The target was thiamine diphosphokinase from Bacillota.

Target sequence: MKGLIISSGEIKDYKLLSKVVEENDYIVCADGGVNHLLKIDKLPNIVLGDLDSIGEKELKILKNENVEIRKFPKMKDETDTELCINYLLQEGYKDIRLMGVTGTRFDHTLANIYLLKRIYDLGARGKIIDANNRIFYTSDSISLKKKEGFFISIIPISKEGIIISLEGFLYPLKKDYIEFSSTRGISNKIVEECGDIKIHRGEALVIESKD

Starting minibinder sequence: MKKITEMSNEEFETRMRRNFFGVTEAELQAVIAAAVAGPKSERVKVVKAAIRKKLRESDGDDSIVIAPKDV

Here is the predicted structure of the unmutated complex.
């Protein structure tokens, strides 16, 4: 079962949003993230947060449509995105997608990317989706279908670096060491039907991206 | 950590349920059943075949399968 979180960050591709919404079983909005769904005439299953970035018109629509709304205090340790993650995990969703979590403030974007590790450590798997990027955190094996126009970047997260194999890629690797600060894993390409990524030691971000 | 080619059927099922993502529950049950029905030495091959089948059938943003390390 797949859960989708829509936060209030930037969404540039509303066709992609509509497609991802249809591919998921449960839709959770973080506060003003619901505004993205309303623009495409769709409704979430629930809205979580302090509700201070939802307009009065939008809130009225949600109430008229009987969308569940849970209000949380502004003065709390968790962001609204974190509340949505905790909600989905509690409801038994182990396959979590996030949209509206990237944007111009890089500190917010980077913090949201690190939430992928939190999801992983809690026994689930997270994926960030925006117009140009698909971002995963892993220390497991990942198999990806070739997507036209996408580059694949492997970014070490563990400070000791990673030991990794890449098969089906333009630049294959076989149990190669990549140190934490290295850019060696950036902008690879899947050249076969599928690309296989095996992390033998360490932890990494795996990013599918296009220009 | 014990390899999926060495562990008991029960341990293998637990490992797959914890670390195998990107498939439906029915697909997960099918790959576990197929793998435990045969020799332990064939488990990696059986799981890899299931991954390839899933990726060939997938489109959109569901074109990813996550598997245990030793797959």
């Amino acid at each position: 079962m797949k859960g989708l979180i829509i936060s209030s960050g930037e969404i540039k591709d509303y066709k992609l949003l509509s497609k991802v919404v249809e591919e998921n079983d449960y839709i959770v909005c973080a506060d003003g993230g619901v505004n993205h769904l309303l623009k495409i005439d769709k409704l979430p299953n629930i809205v979580l947060g302090d509700l201070d970035s939802i307009g009065e018109k939008e809130l009225k629509i949600l109430k008229n449509e009987n969308v569940e709304i849970r209000k949380f205090p502004k003065m709390k340790d968790e962001t609204d995105t974190e509340l949505c993650i905790n909600y989905l995990l509690q409801e038994g969703y182990k396959d979590i997608r996030l949209m509206g979590v990237t944007g111009t403030r890089f500190d917010h974007t980077l913090a949201n990317i690190y939430l992928l590790k939190r999801i992983y450590d809690l026994g689930a798997r997270g994926k960030i989706i925006d117009a140009n990027n698909r971002i995963f955190y892993t220390s497991d094996s990942i198999s990806l279908k070739k997507k036209e126009g996408f580059f694949i970047s492997i970014i070490p997260i563990s400070k000791e670096g990673i030991i990794i194999s890449l098969e089906g890629f333009l630049y294959p690797l076989k149990k190669d060491y990549i140190e934490f600060s290295s850019t060696r894993g950036i902008s690879n390409k899947i050249v076969e039907e599928c690309g296989d990524i095996k992390i033998h030691r360490g932890e990494a971000l795996v990013i599918e991206s296009k220009d | 950590m014990k390899k999926i080619t060495e562990m008991s059927n029960e341990e293998f099922e637990t490992r797959m349920r914890r670390n195998f993502f990107g498939v439906t529950e029915a697909e997960l049950q099918a790959v576990i059943a197929a793998a435990v029905a045969g020799p332990k030495s064939e488990r990696v091959k059986v799981v890899k075949a299931a991954i390839r089948k899933k990726l060939r059938e997938s489109d959109g943003d569901d074109s990813i399968v996550i598997a245990p390390k030793d797959v």

No experiment stands behind these structures or binding outcomes; all are computed predictions.

## Design 1

We began with I51E in the binder's third helix, plus I64V and I66M in its strand, a combination predicted to be strongly affinity-reducing. Originally, I64 had rested against target F136, I142 and L144, I66 against target R125 and D140, and I51 had only grazed target S143. The variant could not be placed reliably, so there were no new contacts to explain the drop. The starting sequence remained our template, the best design so far.

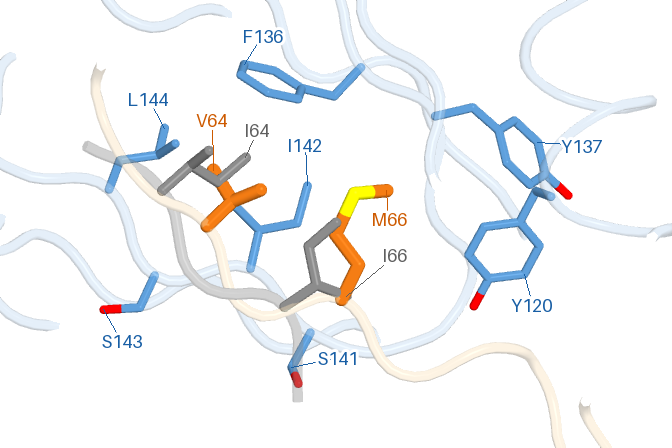
I66M and I64V near target F136, I142 and L144, with old side chains gray, new ones orange and target residues blue. Dashes in these pictures mark polar contacts in a single prediction; some don't hold up in repeat predictions, and the text doesn't count them.

## Design 2

Following R15K and D61E, predicted affinity stayed about level with the template. Binder position 15, in the first helix, had no lasting target contact either way. In the loop, E61 kept the salt bridge to target R134 and added one to K147, but the extra contact brought no clear benefit. Neither edit was kept.

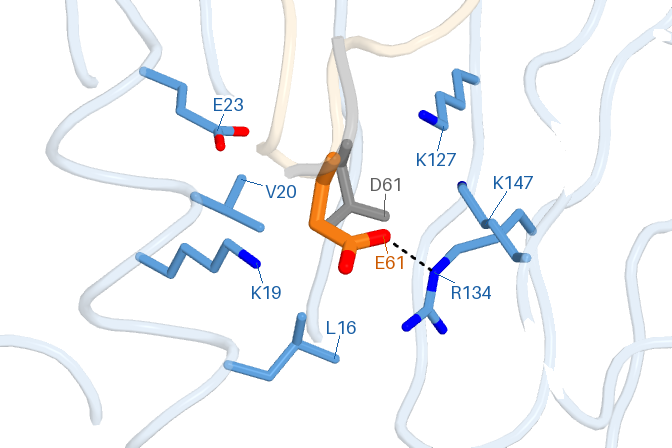
D61E beside target E23, K127, R134 and K147.

## Design 3

With D61E and K69H, the binder likely ranked alongside the template. This time the longer glutamate lay against target L16, K19 and V20 while still pairing with R134. In the binder's tail, H69 preserved a backbone hydrogen bond to target S141. The template stood.

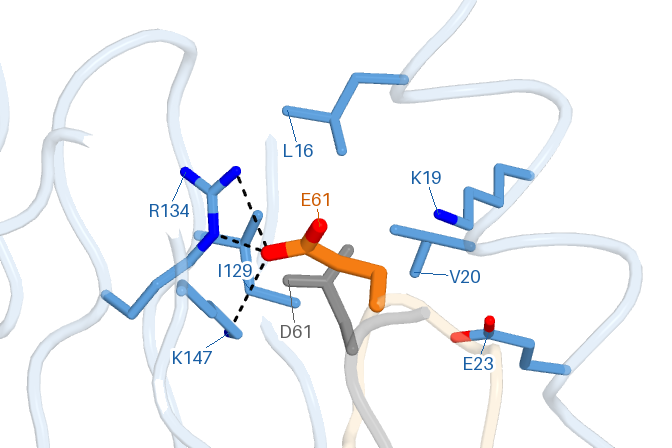
D61E with target L16, K19, V20 and R134.

## Design 4

For predicted binding, S58W with I66F was beneficial. Loop residue 58 bonded to target K145 through its backbone both before and after. On the strand, F66 stayed against target R125 and exchanged contact with D140 for F136 and I142. An aromatic ring plausibly suited those nonpolar neighbors, although the edits were not tested separately. Both entered the template.

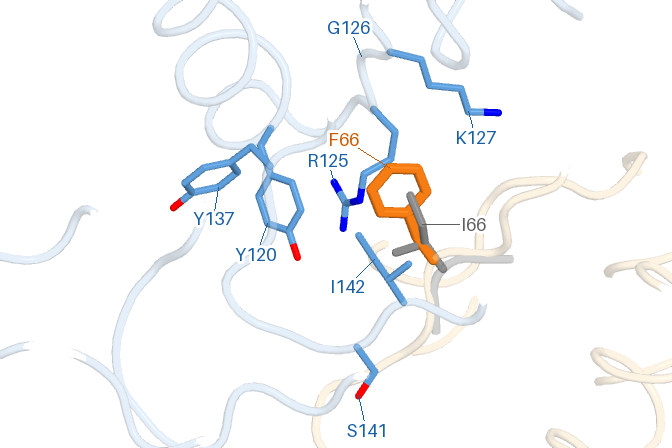
I66F among target R125, Y137 and I142.

## Design 5

In the modelled complex, the R18Y, I64F and F66Y variant bound about as favorably as the template. Y18, in the first helix, retained a backbone bond to target R125. F64 traded target L144 for R97, and the hydroxyl of Y66 reached the backbone of target Y137. The strand apparently had room for these rings, but we carried none of the edits forward.

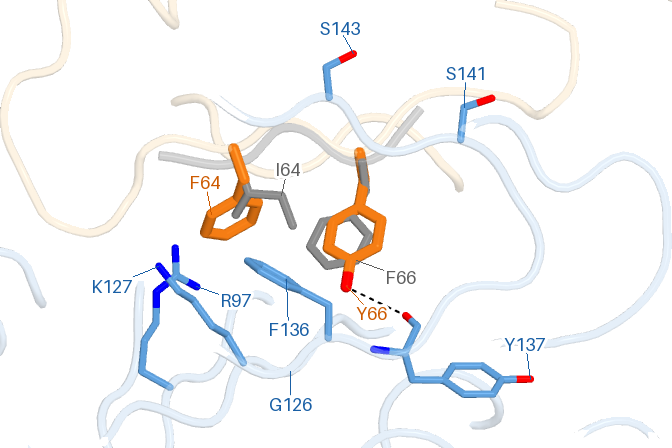
F66Y and I64F near target R97, K127, F136 and Y137.

## Design 6

The loop edits F21I and S63N were classed by prediction as affinity-enhancing. I21 kept the contacts with target K94 and R125 and also touched D95. N63 preserved the backbone pairing with target K145, while adding hydrogen bonds to that residue's backbone and to target E208. An amide can both donate and accept hydrogen bonds, which may have suited this polar spot. Nearby, binder D61 gained salt bridges to target K127 and K147. Both edits were kept.

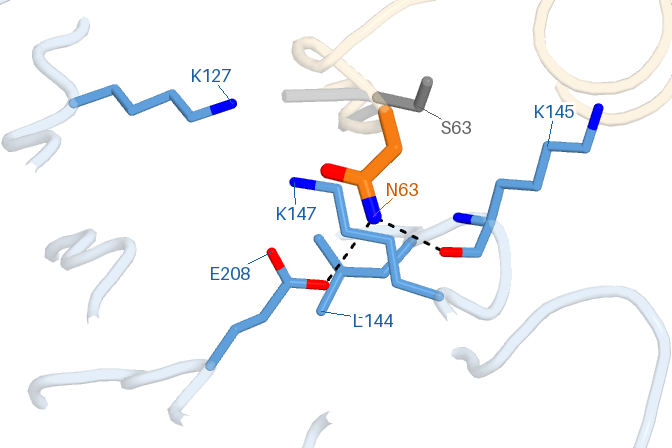
S63N beside target K145, K147 and E208.

## Design 7

After R56D and G60R, predicted affinity decreased relative to the new template. R56, on the third helix, had formed a salt bridge with target E193, and aspartate put a negative charge beside that acid instead. In the loop, R60 leaned on target E23, which glycine had hardly reached. The charge reversal seemed the likelier cause, and both edits were dropped.

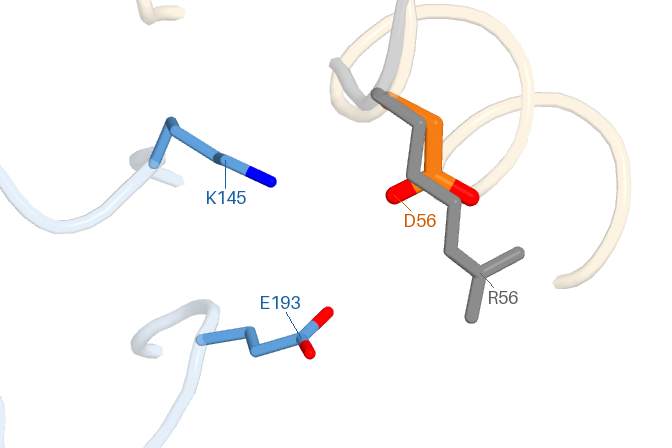
R56D with target K145 and E193.

## Design 8

With R17F, D62V and N63Y, the binder likely ranked far below the template. F17 kept the first helix's backbone bond to target K94. In the loop, however, V62 gave up salt bridges to target K2, R97 and K127 for nonpolar contact with I129 and F136, and Y63 lost the bond to target E208. Hydrophobic contact apparently could not replace that polar network, so the template stayed.

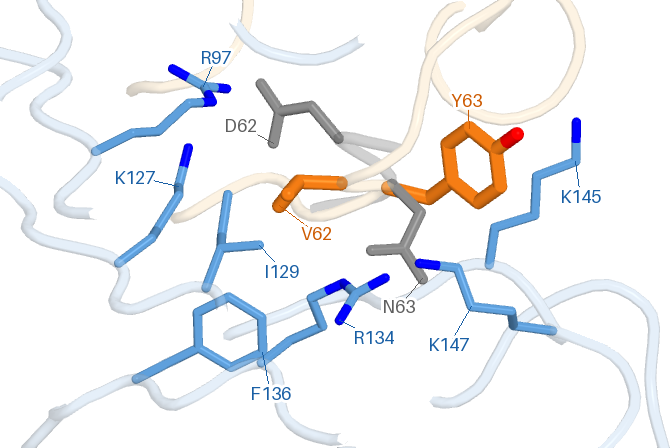
D62V and N63Y among target R97, K127, I129, F136 and K145.

## Design 9

Together, K48R, R56L and A67Q were predicted to be highly detrimental to binding. On the third helix, R48 still held a positive charge near target K198, while L56 touched target E193 without a salt bridge. Q67 added contacts along target S141 to S143, yet binder P68 lost its bond to target S141, and binder K69 its salt bridge to target D140. The larger side chain may have displaced the tail. We kept none of them.

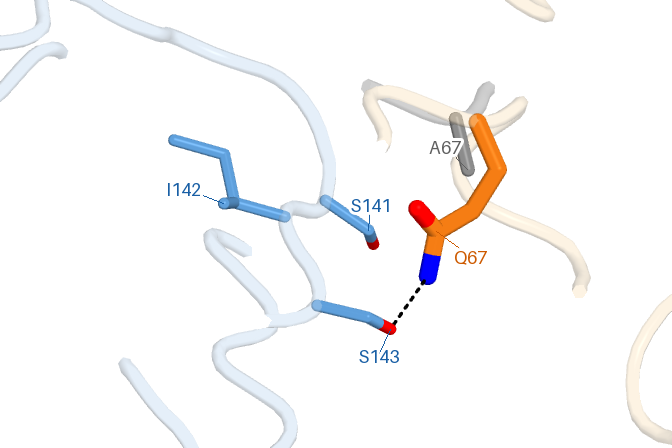
A67Q alongside target S141, I142 and S143.

## Design 10

The K69R and V71D variant was predicted to bind less favorably than the template. R69 still paired with target D140, but its hydrogen bonding shifted from the backbones of target S139 and I199 to H200. D71 also turned to target H200, leaving its backbone bond to K198. Binder D70 gained a salt bridge, but binder N63 and P68 lost their bonds to target E208 and S141, perhaps the greater cost. The edits were discarded.

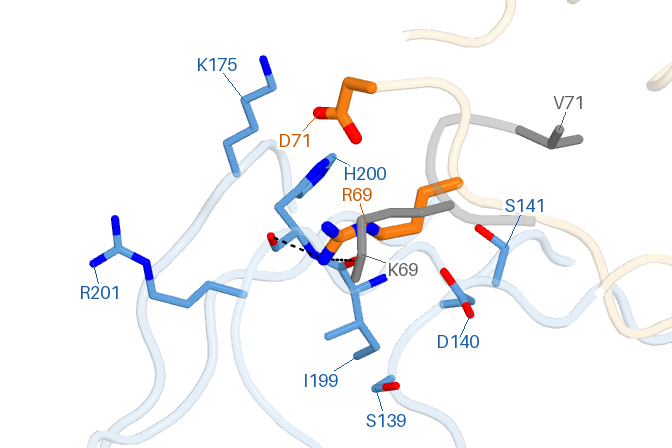
K69R and V71D near target S139, D140, I199 and H200.

## Design 11

R52E with D61N was classed as strongly affinity-reducing in the predictions. R52 had lain against target C194 and paired with D196, whereas glutamate at this helix position made no persistent contact. Neutral N61 kept the loop's backbone bonds but lost the salt bridges to target K127, R134 and K147. Either loss of complementary charge could have mattered, and the template was unchanged.

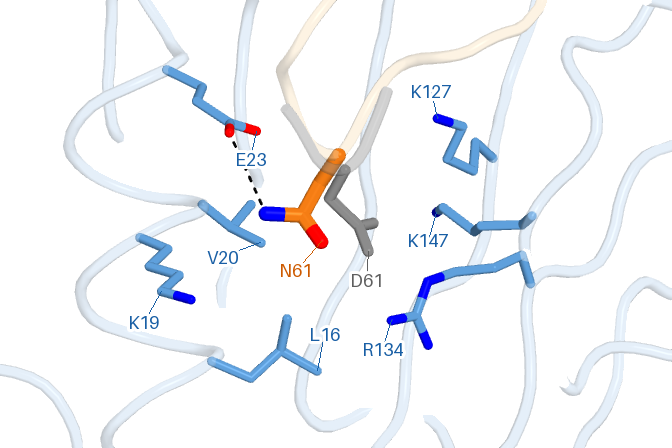
D61N with target E23, K127, R134 and K147.

## Design 12

Following N19R, R56E and N63G, computed affinity fell below the template's. In the first helix, R19 gained a salt bridge to target D140, but replaced a hydrogen bond to target R125 with likely repulsion. E56 lost the pairing with target E193, and G63, having no side chain, kept only its backbone bond to target K145. None was retained.

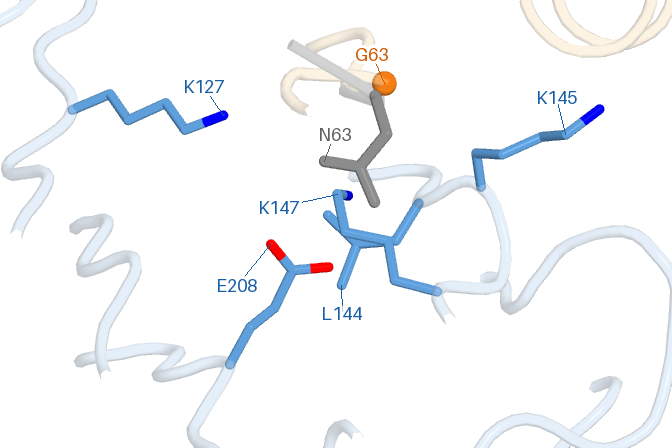
N63G near target K145, K147 and E208.

## Design 13

With W58Y and I64A, the binder was expected to rank about level with the template. Y58 made the same backbone bond to target K145, suggesting that its side chain mattered little. A64 no longer reached target L144 but still touched F136 and I142, so bulk there seemed dispensable. The template stayed as it was.

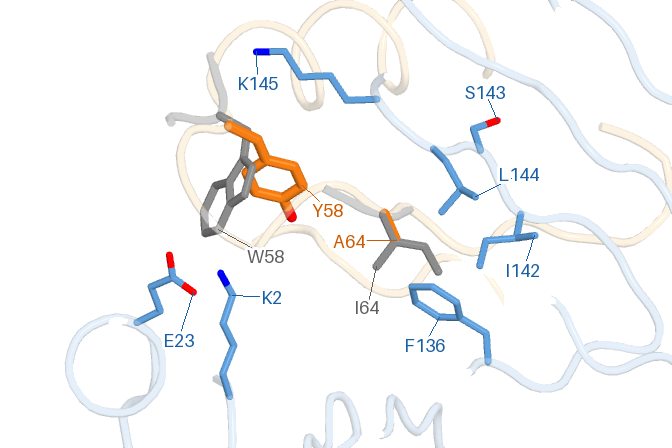
I64A and W58Y with target F136, I142, L144 and K145.

## Design 14

For modelled binding, W58S, D61E and I64Y were beneficial. S58 restored the original residue and kept its backbone bond. E61 retained the salt bridges while adding contact with target L16 and I129. Y64 left target I142 and L144, stayed on F136, and hydrogen-bonded to D95 and R97. Since earlier designs carrying D61E or I64F had made little difference, the tyrosine hydroxyl was a plausible contributor, though it was never isolated. All three edits entered the template.

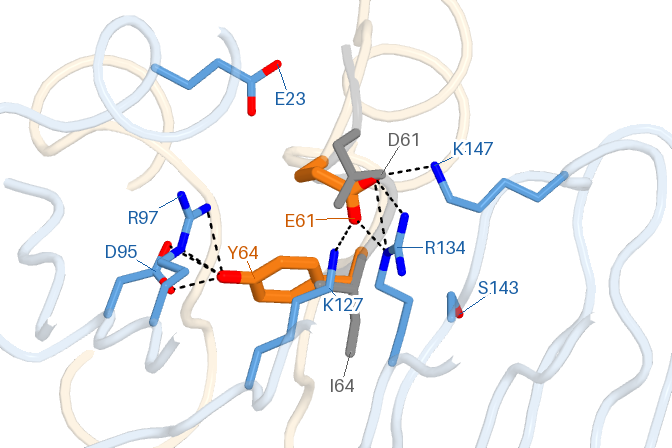
D61E and I64Y among target D95, R97, K127, R134 and K147.

## Design 15

In the modelled complex, the R18S, R56K and A67I variant was predicted to bind less favorably than this template. Binder position 18 was peripheral before and after. K56, although still positive, lost the salt bridge to target E193. I67 pressed against target S141 to S143, and binder P68 lost its bond to S141, as it had with Q67. We left these edits behind.

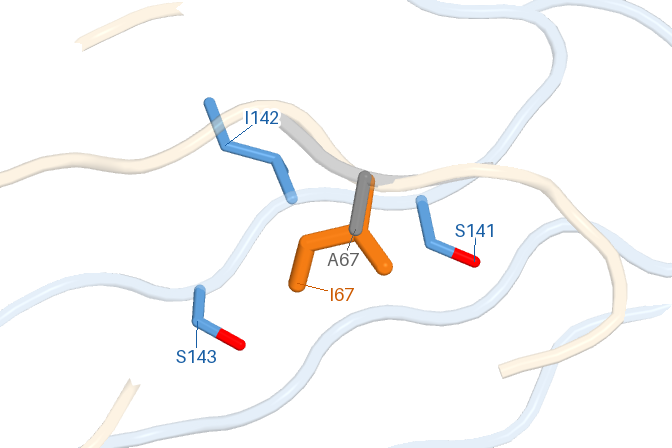
A67I beside target S141, I142 and S143.

## Design 16

R52Y with S58W was predicted to be affinity-reducing. Y52 still touched target C194, but offered target D196 a hydrogen bond in place of a salt bridge. W58 kept the usual backbone bond and had been tolerated earlier, so the lost charge was the likelier explanation. Neither edit was kept.

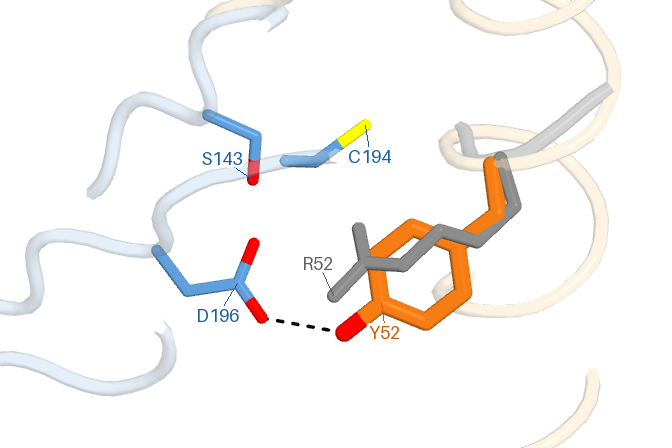
R52Y with target S143, C194 and D196.

## What this target wanted

The best overall was design 14, which carried F21I, D61E, S63N, I64Y and I66F. It was predicted to bind far better than the start, with a confidently modelled interface.

Final sequence: MKKITEMSNEEFETRMRRNFIGVTEAELQAVIAAAVAGPKSERVKVVKAAIRKKLRESDGEDNYVFAPKDV

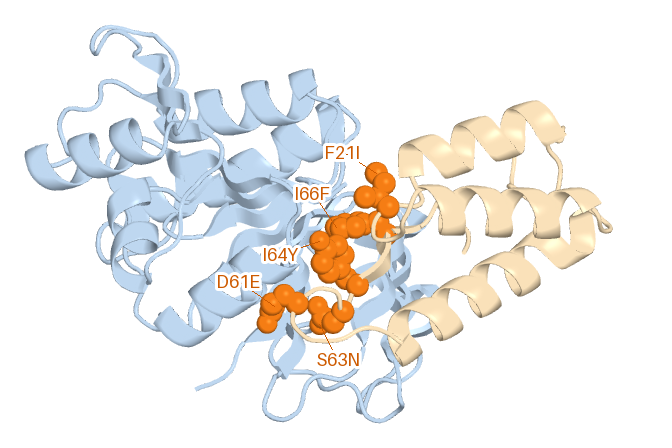
The whole final complex, with the target pale blue, the binder pale orange and side chains changed from the start as orange spheres.

The predictions favored a binder that paired backbone to backbone with target K145, S143 and S141, through its positions 63, 65 and 67. Along that stretch they favored an amide at 63 toward target E208, tyrosine at 64 toward target D95 and R97, an aromatic ring at 66 against target F136 and I142, and a small alanine at 67.

Around it, they favored complementary charges: binder arginines at 52 and 56 facing target D196 and E193, and binder acids at 61 and 62 facing target K127, R134, K147, K2 and R97. At the edges, binder N19 and I21 met target R125, and binder K69 paired with target D140, while binder position 58 accepted varied side chains.

They disfavored designs that removed those salt bridges, enlarged binder residue 67 or rearranged the tail, even when new contacts appeared. Because the edits always came in groups, each preference for a single position remained an inference.